# A nanobody against barrier-to-autointegration factor

The surface covered by this nanobody comprised a central helix, its neighboring loops and part of a later helix of barrier-to-autointegration factor from Schizophora.

Target sequence: MSETTQIKKYRKFAVPVTDLPGIGNVLGRRLNEAGFYEATDVFAQYLQLRKDAKLFKEWMKHTCNASSKQATDCCNYLDYWCKECL

Starting nanobody: QVQLVETGGGSVQAGDSLTLSCAASERIDSFYRMGWYRQVPGKEREPVAALHWLVGITNYADSVEGRFTISRDNAKNTMYLRMSSLKPEDTAVYYCAATARLSPYGLIRYWGQGTQVTVSS

Structure prediction before any mutation:
């Protein structure tokens, strides 16, 4: 199965944020409380920050108290998604 | 502060088509996402279709894919849901929803009042 096919699953309807690397149940709940319910909501945030890794990681730390590792894991995957699908 | 008004609901026969409209009080291209949800009495509101402006993705629930089409007219600040090949199980109150940025760190979702769609067999 190609990586592109796996990445495309996050574009599916109603995929929860917890399917993203680095986002477990605790971070997922915090993201939901801030209004981010689906993986595509987080991806849209990454795009709105113009794919700036530093700004996105700071956003994760402020928004859901992500650790540096959790924020980096998520950010790297979203960047990989952009490079493979855009 | 954001107002969403659904129109176009009604009673139709199975196999018919119906188009719902959602008029917004603000520019629809300024929202983070917009979508349609539906609710059957006694059940939770479920997502039907969504449009993410920044990601450029249109999504549909599996139960409606191929039958429903979400679209927009930015000049009229209106989103549409074209429903074709309607089935009795599509009977529900349909809600328009829009997600806007509340702060640098949060989103807020606005809801319309709902419009009833009834599909008779």
């Amino acid at each position: 199965m190609s990586e592109t096919t796996q990445i495309k699953k996050y574009r599916k309807f109603a995929v929860p944020v917890t399917d993203l690397p680095g986002i477990g149940n605790v971070l997922g709940r915090r993201l939901n409380e801030a209004g981010f319910y689906e993986a595509t909501d987080v991806f849209a945030q990454y795009l709105q920050l113009r794919k700036d890794a530093k700004l996105f990681k700071e956003w994760m730390k402020h928004t859901c108290n992500a650790s540096s590792k959790q924020a980096t894991d998520c950010c790297n995957y979203l960047d990989y998604w952009c490079k493979e699908c855009l | 502060q954001v107002q969403l008004v659904e129109t176009g609901g009604g009673s139709v026969q199975a196999g018919d088509s119906l188009t719902l409209s959602c008029a917004a009080s603000e520019r629809i291209d300024s929202f983070y996402r917009m979508g349609w949800y539906r609710q059957v009495p006694g059940k939770e509101r479920e997502p039907v279709a969504a449009l993410h402006w920044l990601v450029g993705i249109t999504n549909y629930a599996d139960s409606v894919e191929g039958r429903f089409t979400i679209s927009r007219d930015n000049a009229k600040n209106t989103m549409y849901l074209r429903m074709s090949s309607l089935k009795p199980e599509d009977t529900a109150v349909y809600y328009c929803a829009a997600t806007a940025r509340l702060s640098p760190y949060g989103l807020i979702r606005y809801w319309g009042q709902g419009t009833q769609v009834t599909v008779s067999s």

Binding was never measured, and every structure and outcome here was computed. Residues were numbered sequentially along each chain, without an antibody numbering scheme. Each mutant carried one edit to the binder and was compared with the parent sequence, meaning the best design up to that point.

## The CDR loops and the target helices

The first edit, Tyr105Glu, replaced a CDR3 ring that lay against target Trp59 and His62. Modeling suggested that the binder lost affinity. The mutant could not be placed reliably, perhaps because a charged carboxylate was a poor substitute for a ring beside aromatic partners.

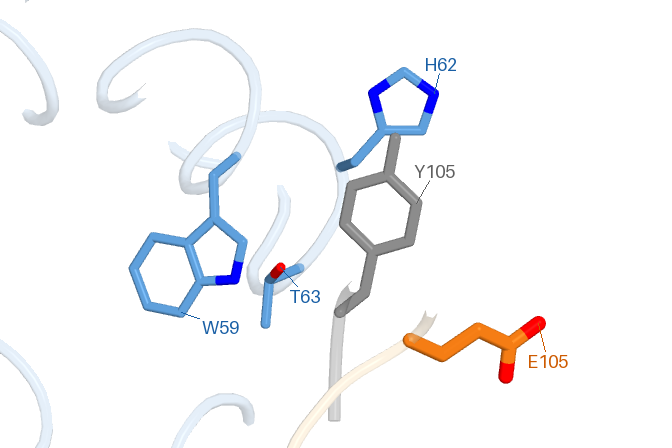
Tyr105Glu overlaid on the parent pose near Trp59, His62 and Thr63, with the old side chain gray, the new one orange and target residues blue. Only one of the repeated predictions is pictured each time, with dashes for its possible hydrogen bonds; the description keeps to bonds found in a majority of the models.

Tyr32Leu altered a CDR1 residue that rested on target Asp41 and Ala44 and hydrogen-bonded to the Gln45 backbone. Given this edit, the binder was expected to bind no differently. Leucine only grazed Ala44, but binder Leu54 gained contact with target Leu47, possibly offsetting the loss. The edit was not kept.

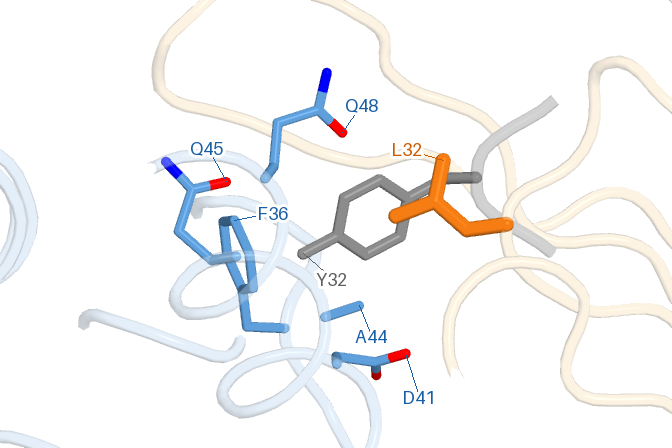
Tyr32Leu beside target Asp41, Ala44 and Gln45.

Tyr105Arg put a positive charge in place of the ring against target Trp59 and His62. Predicted binding was weaker than for the parent sequence. No dependable pose emerged, and the failure of both charges suggested that the ring itself mattered.

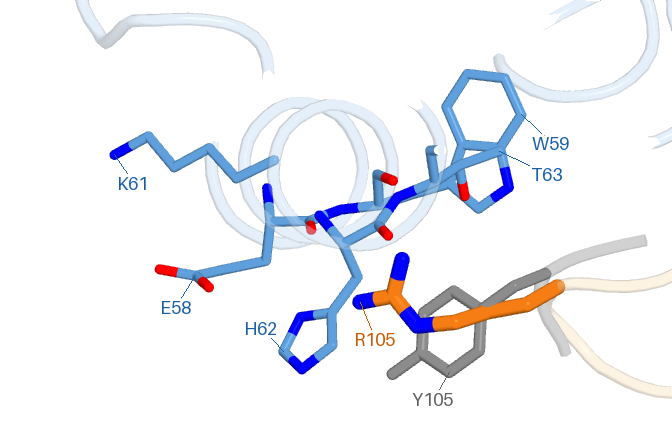
Tyr105Arg overlaid on the parent pose near target Trp59, Lys61 and His62.

Leu107Pro changed a CDR3 residue that contacted target Gly35 and Phe36 and shared a backbone hydrogen bond with Ala34. The mutant's modeled binding was judged worse. Its placement was uncertain, but proline lacks an amide hydrogen and restricts the backbone, either of which could have disturbed that pairing.

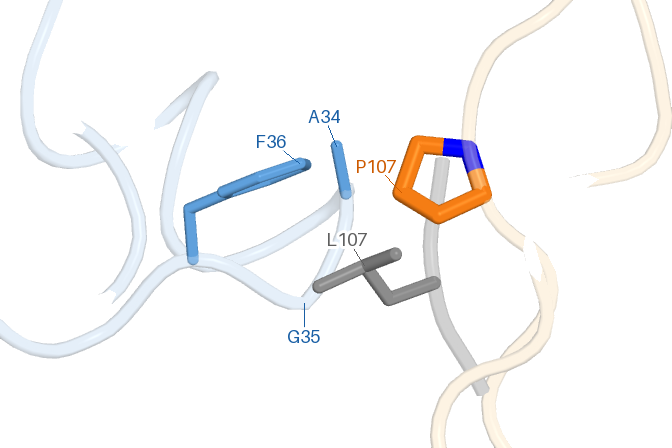
Leu107Pro beside target Ala34, Gly35 and Phe36.

Leu54Val shortened a CDR2 side chain that touched target Gln48. For predicted binding, the edit was beneficial. Valine met Ala44 and Leu47 as well as Gln48, so its compact shape probably sat closer against the helix. This mutant became the parent sequence.

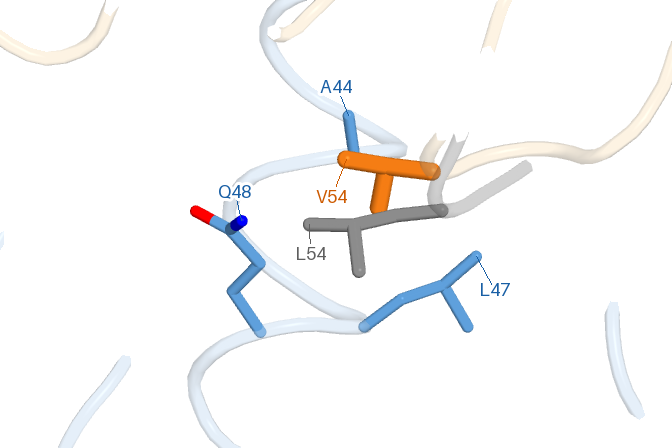
Leu54Val beside target Ala44, Leu47 and Gln48.

Tyr32Arg replaced a ring that now lay on target Ala44 and Gln48, with hydrogen bonds to Gln45 and Gln48. Modeling suggested a large loss of affinity. The mutant had no trustworthy pose. Since leucine had been tolerated earlier, the site may have needed an uncharged packing group more than hydrogen bonds.

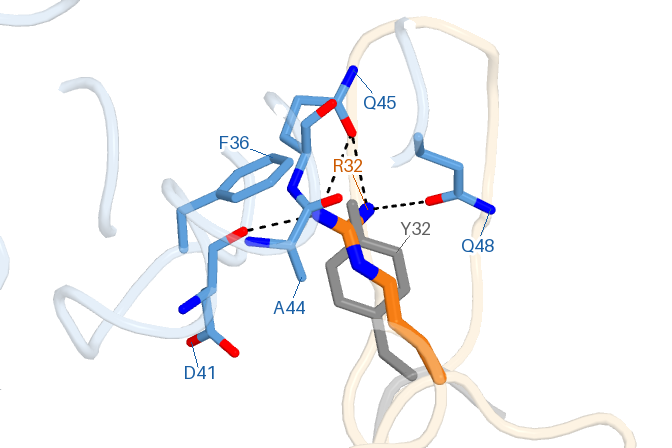
Tyr32Arg beside target Asp41, Ala44, Gln45 and Gln48.

## CDR3 and its neighbors on the target

Arg109Ser shortened a side chain that leaned on target Tyr37. With this edit, the binder was expected to bind far worse. The complex could not be modeled with confidence, and the modest contact of the arginine did not readily explain so large an effect.

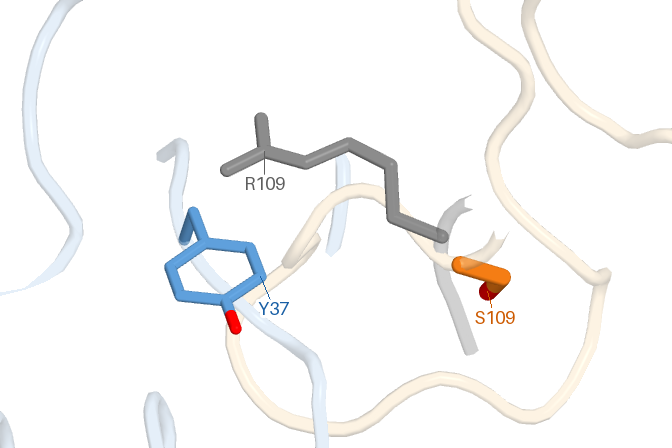
Arg109Ser overlaid on the parent pose near target Tyr37.

Leu107Tyr enlarged the residue paired with the target Ala34 backbone, whose side chain now touched Gly35, Phe36 and Asp41. Predicted binding was much weaker than for the parent sequence. No reliable pose was found, plausibly because the ring was too bulky for the space.

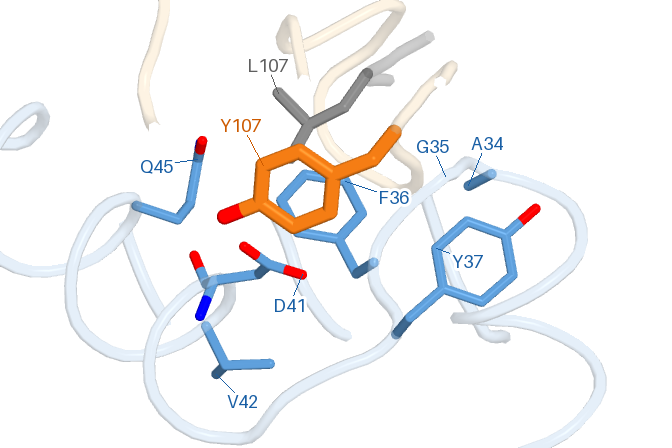
Leu107Tyr overlaid on the parent pose near target Ala34, Gly35, Phe36 and Asp41.

Tyr105Asp exchanged the ring against target Trp59 and His62 for a short acid. Modeled binding was judged far worse. The mutant's position was again unresolved, consistent with a need for broad aromatic contact there.

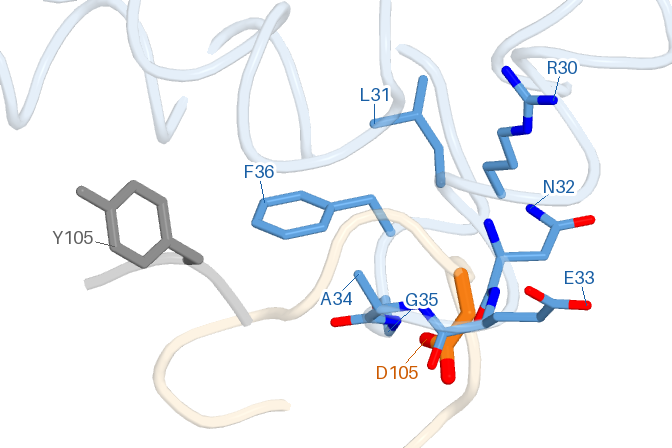
Tyr105Asp overlaid on the parent pose, with target Arg30 through Phe36 drawn.

Gly106Arg added a side chain where CDR3 had only brushed target Ala34 and Phe36. The predicted effect on binding was beneficial. Arginine kept those light contacts and also skimmed Glu33. Attraction to that acid or a less flexible loop may have helped, although such faint contacts left the reason open. The new parent sequence carried Leu54Val and Gly106Arg.

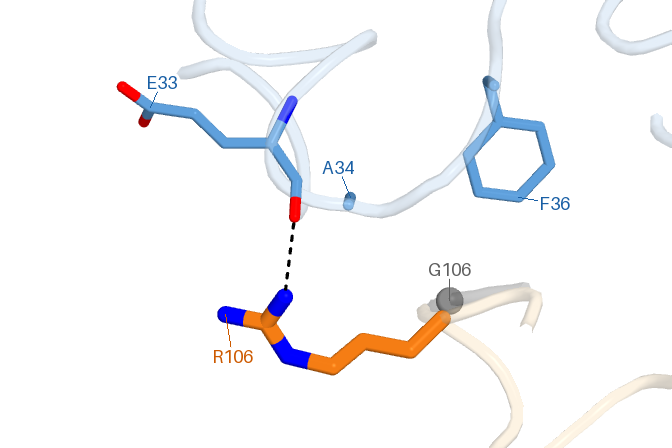
Gly106Arg beside target Glu33, Ala34 and Phe36.

Arg109Pro replaced an arginine that by now only grazed target Tyr37. Modeling suggested that the binder retained its affinity. Proline made no lasting contact, and binder Arg101 lost its hydrogen bond to target Gln45. The contrast with serine might have reflected loop shape or the changed parent sequence. The edit was not adopted.

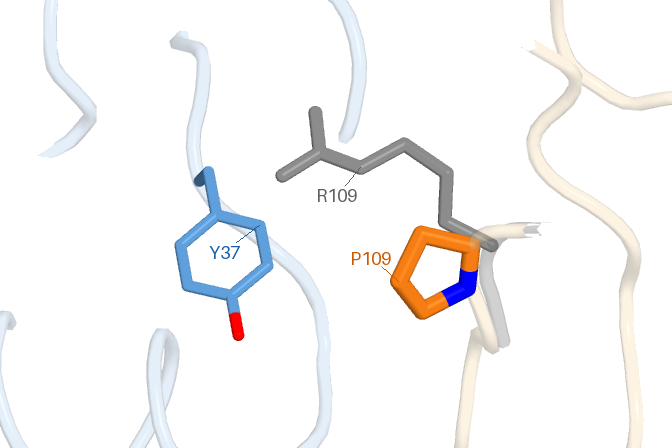
Arg109Pro near target Tyr37.

## The central helix and its flanks

Val55Gly removed a CDR2 side chain that rested on target Phe43 and Ala44. The binder was expected to bind about as well as before. Glycine merely brushed Leu47, and binder Tyr32, Val54 and Leu107 lost some packing. In apparent compensation, binder Arg33 and Pro47 reached target Phe13 and Ala14, respectively, and His52 hydrogen-bonded to target Asp41. The parent sequence kept its valine.

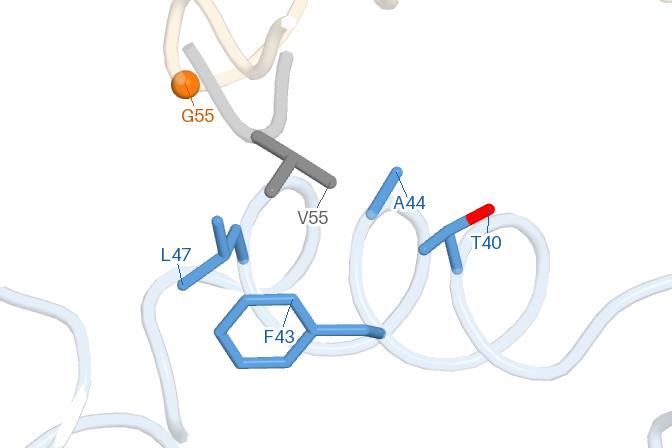
Val55Gly beside target Phe43, Ala44 and Leu47.

Leu107Ile moved the branch point of the residue that bonded to the target Ala34 backbone and touched Gly35, Phe36 and Asp41. Predicted binding was much weaker than for the parent sequence. All these contacts persisted, so they did not explain the result. Branching next to the backbone may have strained a closely fitted loop.

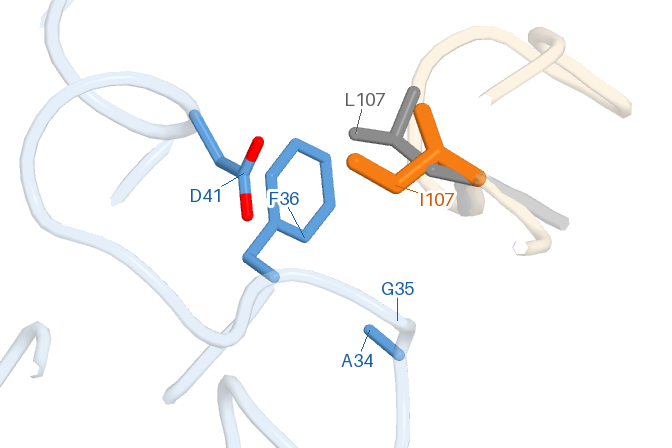
Leu107Ile beside target Ala34, Gly35, Phe36 and Asp41.

Arg33Tyr removed the CDR1 charge that formed salt bridges with target Glu38 and Asp41. The mutant's modeled binding was judged far worse. It had no convincing pose, probably because a neutral ring could not balance the paired acids.

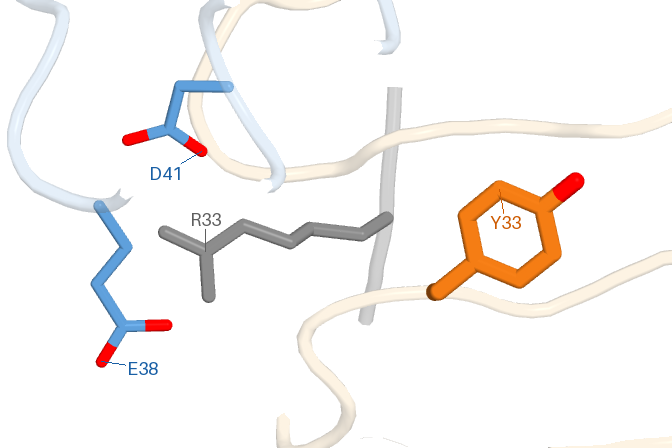
Arg33Tyr beside target Glu38 and Asp41.

Tyr105Asp was tried again, now alongside Arg106, replacing the ring on target Trp59 and His62. The edit was predicted to be detrimental. Aspartate hydrogen-bonded to His62 and touched Thr63 but left Trp59 behind. The polar contact apparently could not repay the lost aromatic packing.

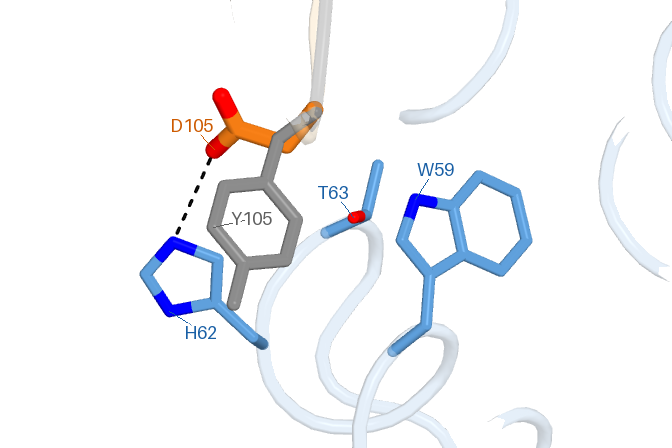
Tyr105Asp beside target Trp59, His62 and Thr63.

Leu107Glu introduced an acid at the residue that paired with target Ala34 and lay against Gly35, Phe36 and Asp41. Modeling suggested a steep loss of affinity. No pose could be trusted, but a carboxylate would likely have been uncomfortable in a snug site next to Asp41.

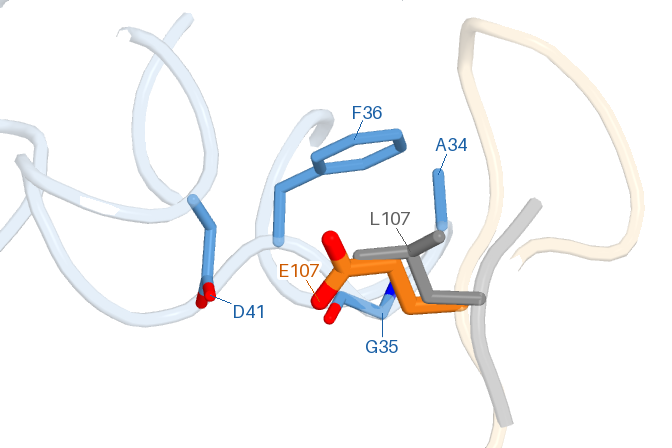
Leu107Glu overlaid on the parent pose near target Ala34, Gly35, Phe36 and Asp41.

Arg101Gly removed a CDR3 side chain that hydrogen-bonded to target Gln45 and Gln48. Given this edit, the binder was expected to bind far worse. Glycine kept no stable contact with the target, so the loss of reach to the glutamines, perhaps with a looser loop, was the likely cause.

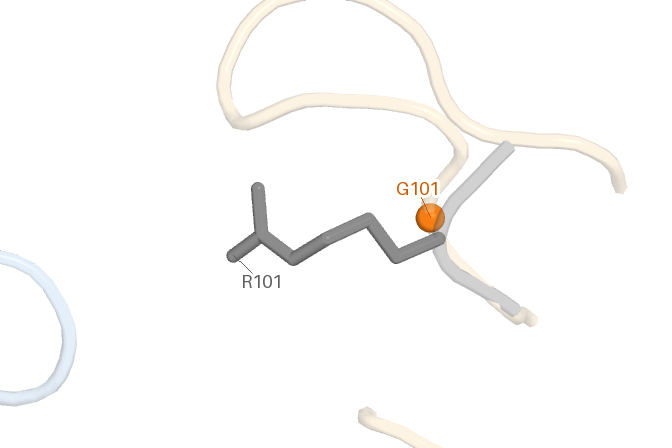
Arg101Gly with the parent binder overlaid on the mutant pose, where no target residue was near enough to draw.

His52Tyr enlarged a CDR2 ring that rested on target Thr40. Predicted binding was stronger than for the parent sequence. Tyrosine covered Thr40, Asp41 and Ala44 and hydrogen-bonded to both the side chain and backbone of Asp41, which probably accounted for the gain. Binder Pro47, Val55 and Ile57 also added contacts, while Tyr32 and Val54 gave some up. The edit joined the parent sequence.

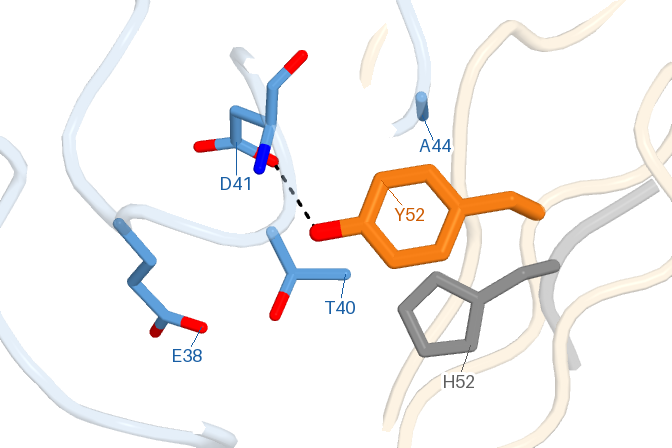
His52Tyr beside target Thr40, Asp41 and Ala44.

Arg33Tyr was repeated with Tyr52 present, again replacing the salt-bridge partner of target Glu38 and Asp41. Modeled binding was judged worse. Tyr33 made no persistent contact. Binder Arg109 formed a salt bridge with Asp41, which may have softened the loss without making up for it.

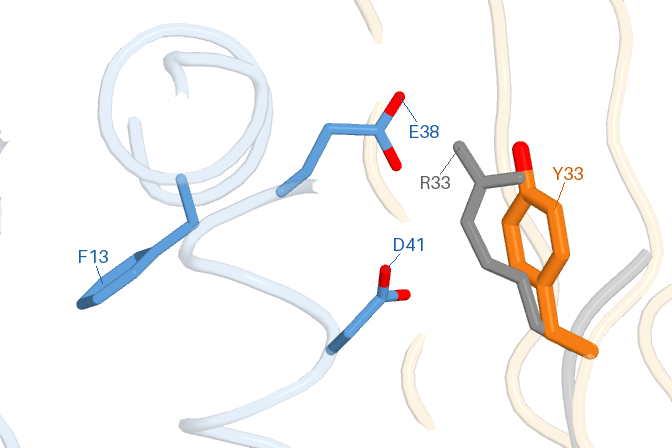
Arg33Tyr near target Phe13, Glu38 and Asp41.

## The interface as a whole

The best design combined Leu54Val, Gly106Arg and His52Tyr. It was predicted to bind far better than the starting nanobody, and its interface was modeled with confidence.

Final nanobody: QVQLVETGGGSVQAGDSLTLSCAASERIDSFYRMGWYRQVPGKEREPVAALYWVVGITNYADSVEGRFTISRDNAKNTMYLRMSSLKPEDTAVYYCAATARLSPYRLIRYWGQGTQVTVSS

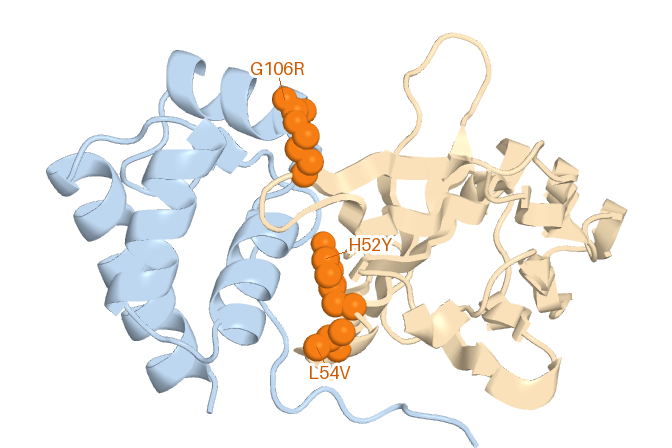
The final complex, with the target pale blue, the binder pale orange and the side chains that differ from the start as orange spheres.

On the target's central helix and the loop before it, the predictions favored a positive binder Arg33 against Glu38 and Asp41, and a long hydrogen-bond donor, Arg101, against Gln45 and Gln48. They preferred tyrosine at binder position 52, where it combined packing with hydrogen bonds, and compact valine at 54. Position 32 accepted uncharged tyrosine or leucine but not arginine, while position 55 could do without its side chain.

Elsewhere in CDR3, the predictions favored aromatic Tyr105 against target Trp59 and His62, and Leu107 against the loop following Ala34. Arginine was preferred to glycine at 106, and in the final model it hydrogen-bonded to the target Glu33 backbone. Position 109 remained ambiguous, tolerating proline in one parent sequence but not serine in another. Binder Pro47, Ala50 and Asn59 lay against target Phe13, but their importance was untested.

The edits that the predictions argued most consistently against were placing a charge at binder position 105, replacing Arg33 with tyrosine, and substituting Leu107, even with its isomer isoleucine.